An aspartate on a strand of the target sat at the centre of this site, its backbone hydrogen-bonded to the backbone of the binder's CDR3. Around it lay a hydrophobic patch and a helix rich in acidic side chains. The target was the HicB family antitoxin of a type II toxin-antitoxin system from Enterobacterales, possibly just one domain of it, and the binder was a 126-residue nanobody. All structures and effects on binding described here were computed, not measured.

Target sequence: MRIKMKVQNIMVVAGLPAVISYEPEIGMFRGKFLGLSGYCDFISDSIQGLQDEGEISLHEYLEDCSASGIEPYAGQEKLLQIT

Starting nanobody: EVQLVESGGGLVQAGDSLRLSCTASGRTVGIRQMAWFRQAPGKEREFVSVIYLRVGLTDYADSVRGRFSISADSAKNTVYLQMNSLKPEDTAVYYCAVPGPYGVVITYEEDEFAHWGQGTQVTVSS

Modelled complex:
């Protein structure tokens, strides 16, 4: 469901949404996956690099959660608050 | 959990150089960034430098830019702070810090960092 608000810069990485931003102070793109129980952030100097780094970060995060017995995903309410 | 240990502090003269090390051990999976902070007597802890490990990007506080250099040895889970042209105002306890696992922060406030070392004292006499 999409609320009637400003569109965020969302990129889909490995089937999951991530909010992306360009950070001019450091000259990098930053991505942050949505809907996860913990952090899963990534950074690159290009959009293609951001896609690659996001895939790596997500894979490692999920593998770590599995090995640690931690639920990797937040509840559905957090996904509905994407803004 | 993750443990951070700083070393390399000491007493030096103004104009000298010193190299600090920070080694991460324990649960190091997901470390994306490592930073140096410092706290002088009677002052709040302040940001010094950061390295973004996967891309190799470095950043510095204005007060140390051009004099300090941060680098990493990923194989050893170690980050270095090379401090050149030291001044008495650089006297402080130097701490290394990391965000929570898989975190990448772009503002360098101390509450963005989840794990901290014990600190290493640097004293610069005039």
């Amino acid at each position: 469901m999409r609320i009637k608000m400003k569109v965020q810069n969302i990129m889909v990485v490995a089937g999951l949404p991530a909010v992306i931003s360009y950070e001019p102070e450091i000259g990098m793109f930053r991505g942050k996956f949505l809907g996860l129980s913990g952090y899963c952030d990534f950074i690159s100097d290009s959009i293609q690099g951001l896609q690659d780094e996001g895939e790596i970060s997500l894979h490692e995060y999920l593998e770590d959660c599995s090995a640690s017995g931690i639920e990797p995903y937040a509840g559905q309410e957090k996904l509905l608050q994407i803004t | 959990e993750v443990q951070l240990v700083e070393s390399g502090g000491g007493l030096v003269q103004a104009g000298d150089s010193l190299r600090l090390s920070c080694t991460a051990s324990g649960r190091t999976v997901g470390i994306r960034q490592m930073a140096w902070f410092r706290q002088a007597p009677g002052k709040e802890r302040e940001f010094v430098s950061v390295i973004y490990l996967r891309v190799g990007l470095t950043d510095y506080a204005d007060s140390v830019r051009g004099r300090f250099s941060i680098s990493a040895d990923s194989a050893k889970n170690t980050v270095y702070l090379q401090m050149n042209s030291l001044k008495p105002e650089d006297t402080a306890v130097y701490y290394c810090a990391v965000p929570g696992p898989y975190g990448v922060v772009i503002t360098y406030e101390e509450d963005e960092f989840a794990h901290w070392g014990q600190g290493t004292q640097v004293t610069v006499s005039s």

Residues are numbered sequentially along each chain, not by an antibody scheme. Every change was made in the nanobody, and each mutant was built on and compared with the baseline, the best design up to that point.

## Mutant 1: Y52R

In mutant Y52R, predicted target binding was greatly diminished. Y52, in CDR2, had rested against I43 on a target strand. With arginine there, the complex could not be modelled with confidence, so no new contacts could be read. A flexible, charged side chain was probably a poor substitute for an aromatic ring on this hydrophobic surface. The starting design remained the baseline.

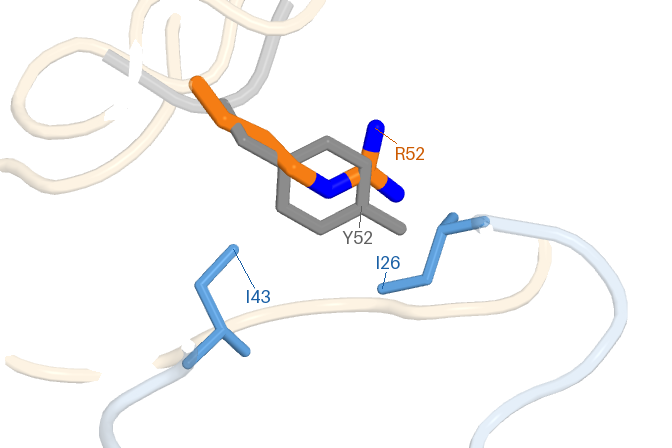
Y52R near target I26 and I43, with the old side chain in gray, the new one in orange and target residues in blue. The close-ups each come from a single predicted structure, whose polar contacts are dashed; the discussion ignores those that don't recur across predictions.

## Mutant 2: Y108L

Under Y108L, the modelled affinity hardly moved. Y108, in CDR3, had only grazed target I26, and leucine made no lasting contact. Elsewhere, binder Y52 and I106 settled against I26, while binder R54 lost its packing on target E53 and binder V104 its packing on target I43. These shifts brought no net benefit, and the change was not kept.

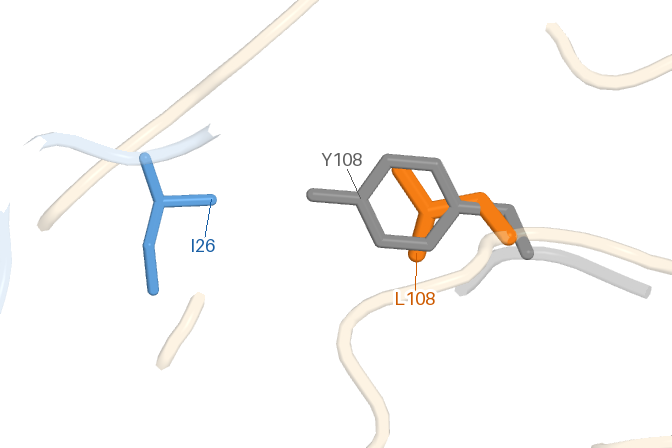
Y108L beside target I26.

## Mutant 3: R54H

The R54H variant's engagement with the target was predicted to fade. R54, in CDR2, had formed a salt bridge with target E53 and lain against both E53 and I56 on the helix. Histidine still touched and hydrogen-bonded to E53, but lost the salt bridge and the contact with I56. Being shorter and mostly uncharged, it apparently could replace neither arginine's reach nor its charge. R54 stayed.

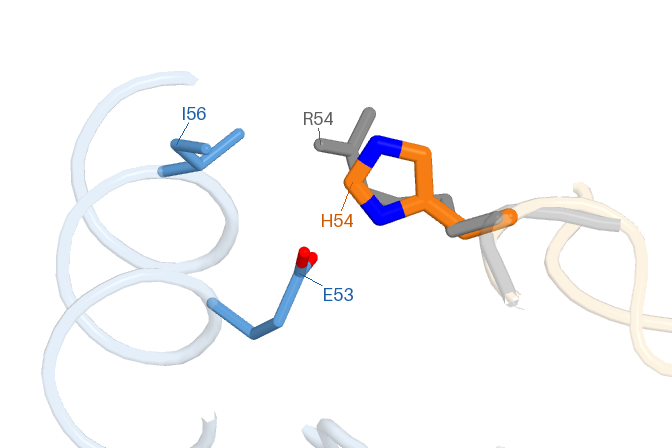
R54H with target E53 and I56.

## Mutant 4: V104I

For mutant V104I, computed target binding was enhanced. V104, in CDR3, had made backbone hydrogen bonds to target R30 and D41, the central aspartate, and packed against D41 and I43. Isoleucine preserved all of this and also reached target F42, while binder Y52 gained contact with target I26. The extra methyl group likely filled spare room over the strand without disturbing the backbone. This mutant became the baseline.

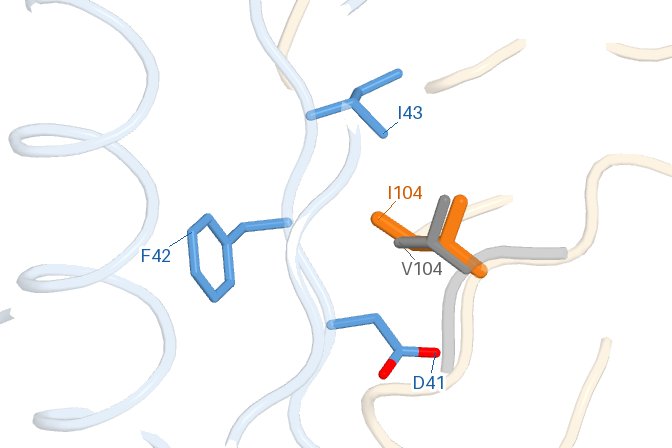
V104I against target D41, F42 and I43.

## Mutant 5: Y52R

Under Y52R, now made alongside I104, the predicted affinity dropped steeply. In this baseline Y52 touched both I26 and I43 of the target, and arginine again left no reliable model of the complex. The same result in two backgrounds supported the inference that these isoleucines favored a ring over a charge. Y52 was retained.

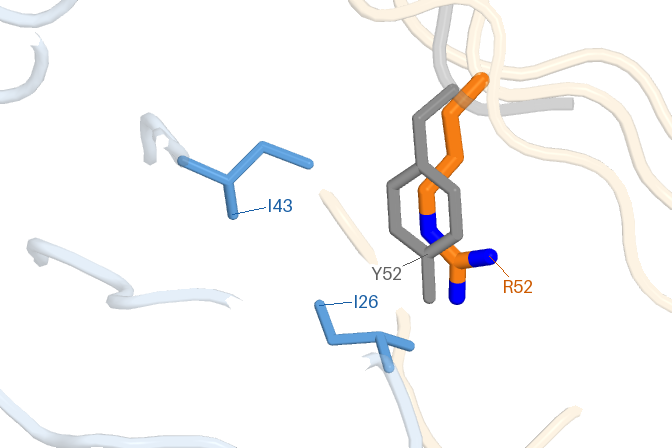
Y52R with target I26 and I43.

## Mutant 6: R32H

The R32H variant's modelled engagement with the target weakened. R32, in CDR1, had formed a salt bridge with E60 on the target helix, and histidine made only a hydrogen bond to it. In this background, trading a charge pair for a neutral interaction may have accounted for the loss, although one substitution could not show that the position required a charge. The baseline was unchanged.

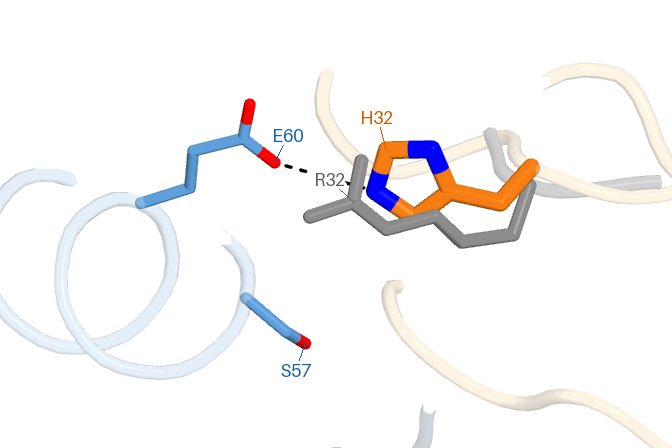
R32H near target S57 and E60.

## Mutant 7: R32F and I104F

In the double mutant R32F with I104F, predicted target binding was sharply reduced. The baseline had R32 paired with target E60 and I104 fitted against target D41, F42 and I43, whereas the mutant gave no dependable binding geometry. Phenylalanine might have been too bulky over the strand, ill suited beside the glutamate, or both. Neither change was tested alone, and both were dropped.

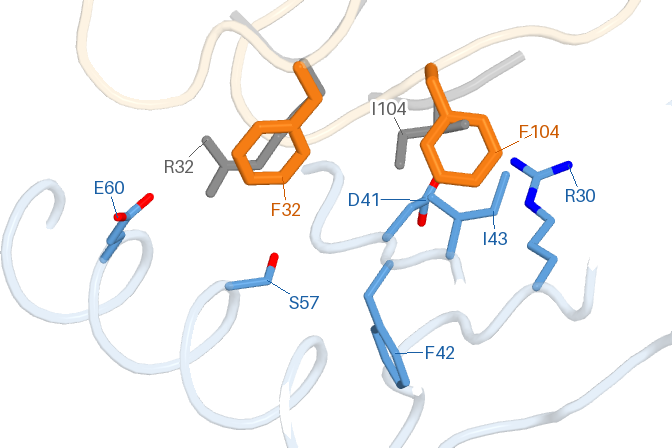
I104F and R32F with target R30, D41, F42, I43, S57 and E60.

## Mutant 8: V29Y

Under V29Y, the computed affinity moved downward. V29, in CDR1, had just brushed D64 on the target helix, and tyrosine packed against it more fully. The contacts did not explain the loss, but they showed that covering more of the target was no guarantee of a better design. V29 stayed.

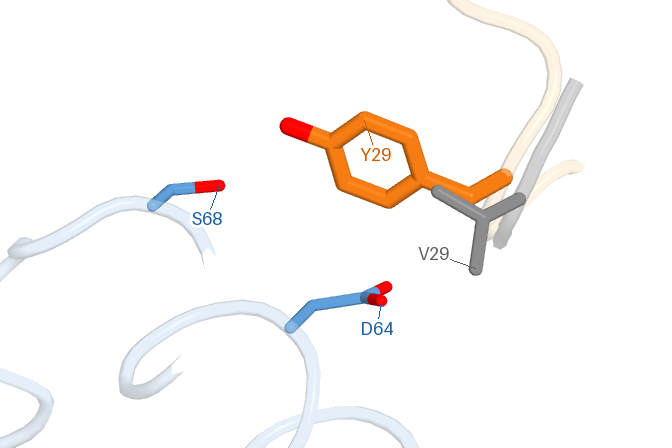
V29Y near target D64 and S68.

## Mutant 9: R32S and I104V

With R32S and I104V together, engagement with the target was predicted to fall off markedly. Serine gave up the salt bridge to target E60 and found no other partner. Valine kept the backbone hydrogen bonds but no longer reached target F42, and binder I106 replaced Y52 against target I26. Reversing the earlier gain at position 104 presumably cost something, and the size of the drop suggested that serine contributed too. Neither change was carried forward.

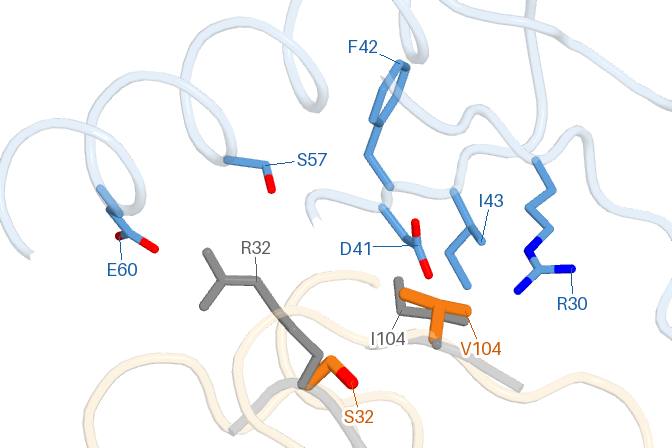
I104V and R32S with target R30, D41, F42, I43, S57 and E60.

## Mutant 10: G100P

In mutant G100P, modelled target binding was strengthened. G100, in CDR3, had made no consistent contact, whereas proline packed against Y39 in a target loop. Proline rings often sit well on aromatic side chains, and replacing glycine may also have stiffened the stretch of CDR3 leading to the target strand. This mutant, carrying P100 and I104, became the baseline.

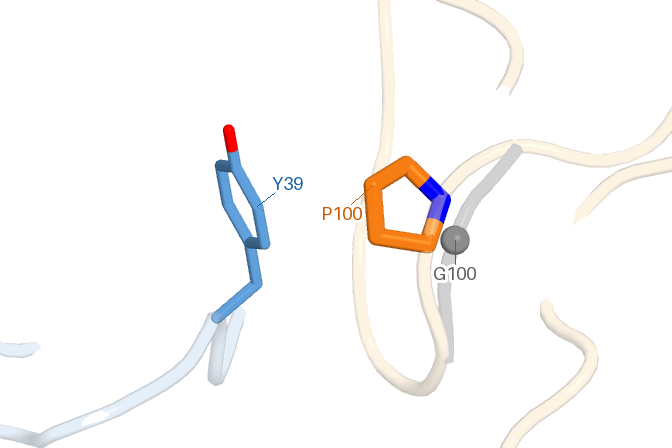
G100P beside target Y39.

## Mutant 11: L57G

Under L57G, the predicted affinity declined. L57, in CDR2, had covered target I26 and M28, and glycine retained only a faint contact with M28. New contacts from binder D59 to target I26 and from binder R32 to target S57 did not compensate. The likely cost was the loss of a nonpolar side chain over the hydrophobic patch. L57 was kept.

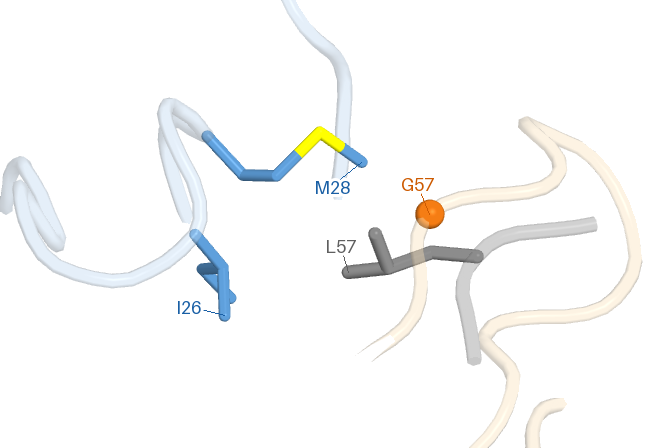
L57G with target I26 and M28.

## Mutant 12: Y102W

The Y102W variant's computed engagement with the target lessened. Y102, in CDR3, had paired its backbone with target D41, packed against E60, Y61 and D64 on the helix, and hydrogen-bonded to D64 and the backbone of E60. Tryptophan kept the backbone pairing and the packing on E60 and Y61, and added target Y39. It lost all contact with D64 and the hydrogen bond to E60, and binder R32 lost its salt bridge to E60. The larger ring may have fitted awkwardly between strand and helix. The change was not kept.

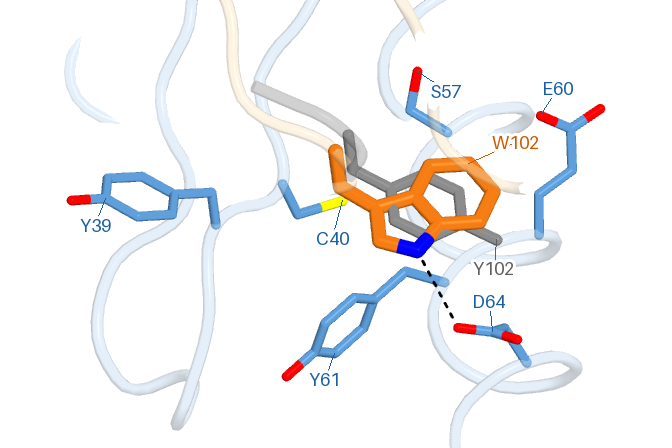
Y102W among target Y39, C40, S57, E60, Y61 and D64.

## Mutant 13: R54H and I106V

For the double mutant R54H with I106V, predicted target binding was diminished. Histidine again exchanged the salt bridge to target E53 for a hydrogen bond and lost target I56. In CDR3, I106 had rested on target R30, and valine touched both R30 and E23. Because R54H had been unfavorable alone, it was the likelier cause, and the effect of I106V remained unresolved. The baseline stood.

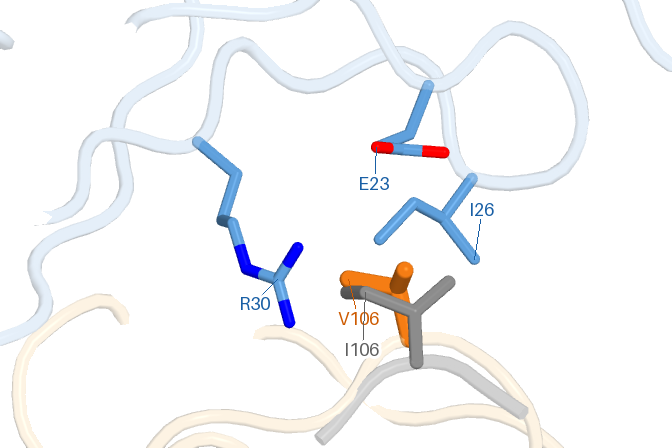
I106V near target E23, I26 and R30.

## Mutant 14: R32T and Y102F

Under R32T and Y102F together, the modelled affinity moved upward. Threonine lost the salt bridge to target E60 and made no stable contact. Phenylalanine, lacking the hydroxyl, gave up the hydrogen bonds to target E60 and D64. It kept the backbone pairing with D41 and the packing on E60, Y61 and D64, and added target Y39.

These polar interactions were therefore dispensable in this combination, which suggested that the fit of the ring mattered more at position 102 than its hydroxyl. Neither change was isolated, so the gain belonged to the pair. Both entered the baseline.

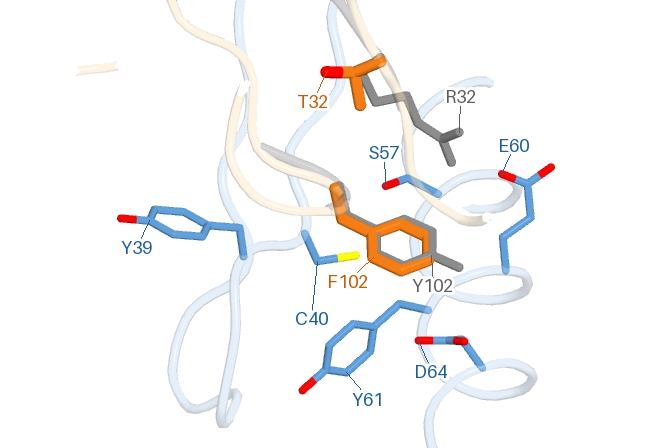
Y102F and R32T with target Y39, C40, S57, E60, Y61 and D64.

## Mutant 15: R27Y and Y108I

With R27Y and Y108I, engagement with the target was predicted to remain roughly steady. In CDR1, tyrosine replaced the salt bridge from R27 to target D64 with a hydrogen bond and packing. Isoleucine at 108 lost the marginal contact with target I26. Nearby, binder I106 gained packing on target E25 and I26, and binder T107 hydrogen-bonded to E25. Both positions may have been tolerant, or the effects may have cancelled. Neither change was kept.

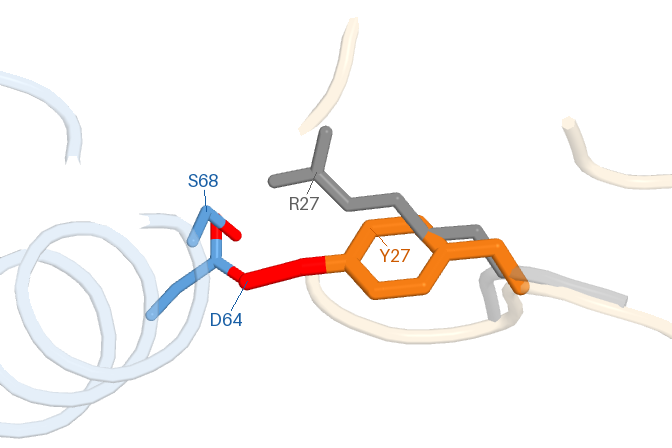
R27Y near target D64 and S68.

## Mutant 16: P101Y

In mutant P101Y, computed target binding was essentially preserved. P101, in CDR3, had only skimmed target Y39, and the much larger tyrosine did no more. Although flanked by P100 and F102, both of which packed on Y39, this side chain seemed to contribute little to the interface. P101 stayed.

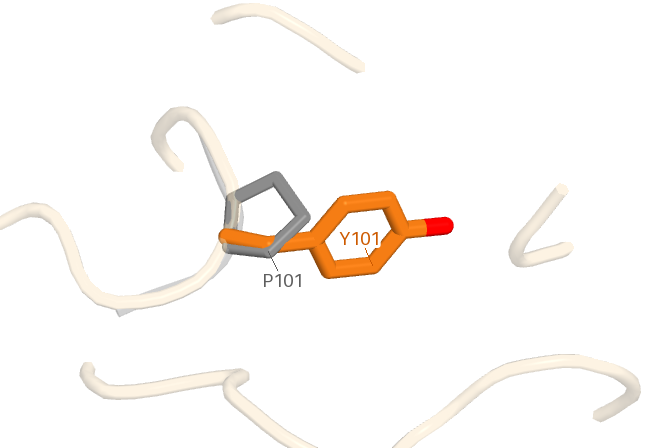
P101Y, with no target residue close enough to be drawn.

## Mutant 17: R27K

Under R27K, the predicted affinity barely shifted. Lysine maintained the salt bridge that arginine had made with target D64 and added a hydrogen bond to target S68. Either basic side chain evidently suited this part of the helix, and the extra hydrogen bond gave no clear advantage. R27 was retained.

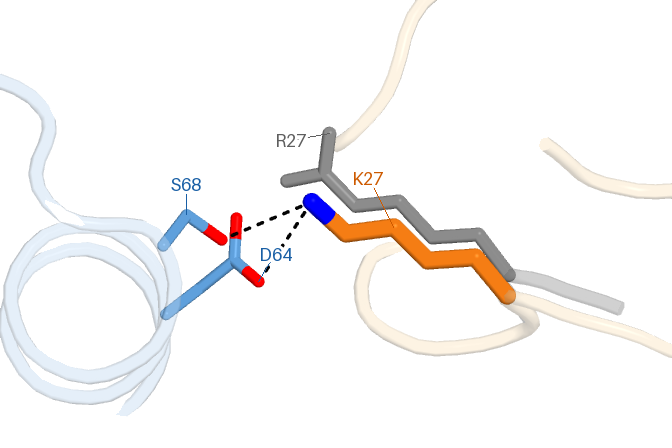
R27K with target D64 and S68.

## Mutant 18: Y108L

The Y108L variant's modelled engagement with the target, retested on the current baseline, held about level. Leucine again lost the light touch of Y108 on target I26, while binder I106 came to rest against I26. Position 108 appeared peripheral, and the change was not adopted.

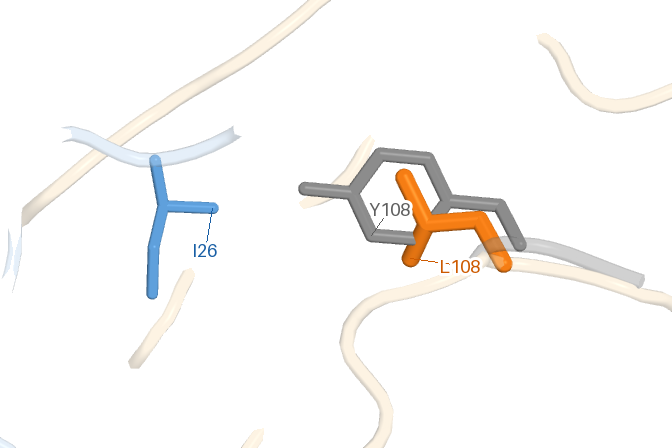
Y108L near target I26.

## The final design and what the target favored

The best design was mutant 14, which differed from the start by R32T, G100P, Y102F and V104I. It was predicted to bind far better than the starting nanobody, with a confidently modelled interface.

Final nanobody: EVQLVESGGGLVQAGDSLRLSCTASGRTVGITQMAWFRQAPGKEREFVSVIYLRVGLTDYADSVRGRFSISADSAKNTVYLQMNSLKPEDTAVYYCAVPPPFGIVITYEEDEFAHWGQGTQVTVSS

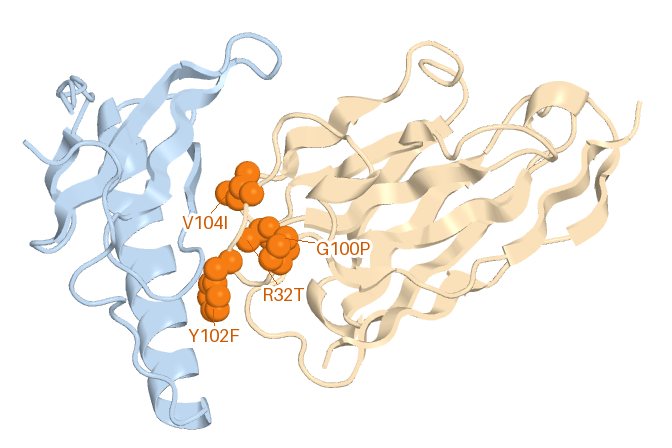
The whole final complex, with the target in pale blue, the binder in pale orange and the side chains that differ from the start as orange spheres.

The predictions favored a CDR3 held to the target strand by backbone hydrogen bonds, from binder position 102 to D41 and from 104 to R30 and D41, with closely fitting nonpolar side chains around them. That meant proline at 100 against target Y39, isoleucine rather than valine at 104 over target F42 and I43, and a single aromatic ring at 102 against target Y39, E60, Y61 and D64. Phenylalanine at 102 was supported only together with T32.

In CDR2, they favored hydrophobic cover for target I26, M28 and I43, supplied by binder Y52, V55 and L57, and a long, positive side chain at 54 to reach target E53 and I56. The CDR1 salt bridges looked more negotiable: the one to target E60 was absent from the best design, and lysine served as well as arginine at 27 against target D64. Binder positions 101 and 108 offered no gain with the residues tried.

The changes to avoid, according to the predictions, were arginine at 52, histidine at 54 or 32, glycine at 57, and the added bulk of tyrosine at 29 or tryptophan at 102. The pairs R32F with I104F and R32S with I104V were also strongly disfavored.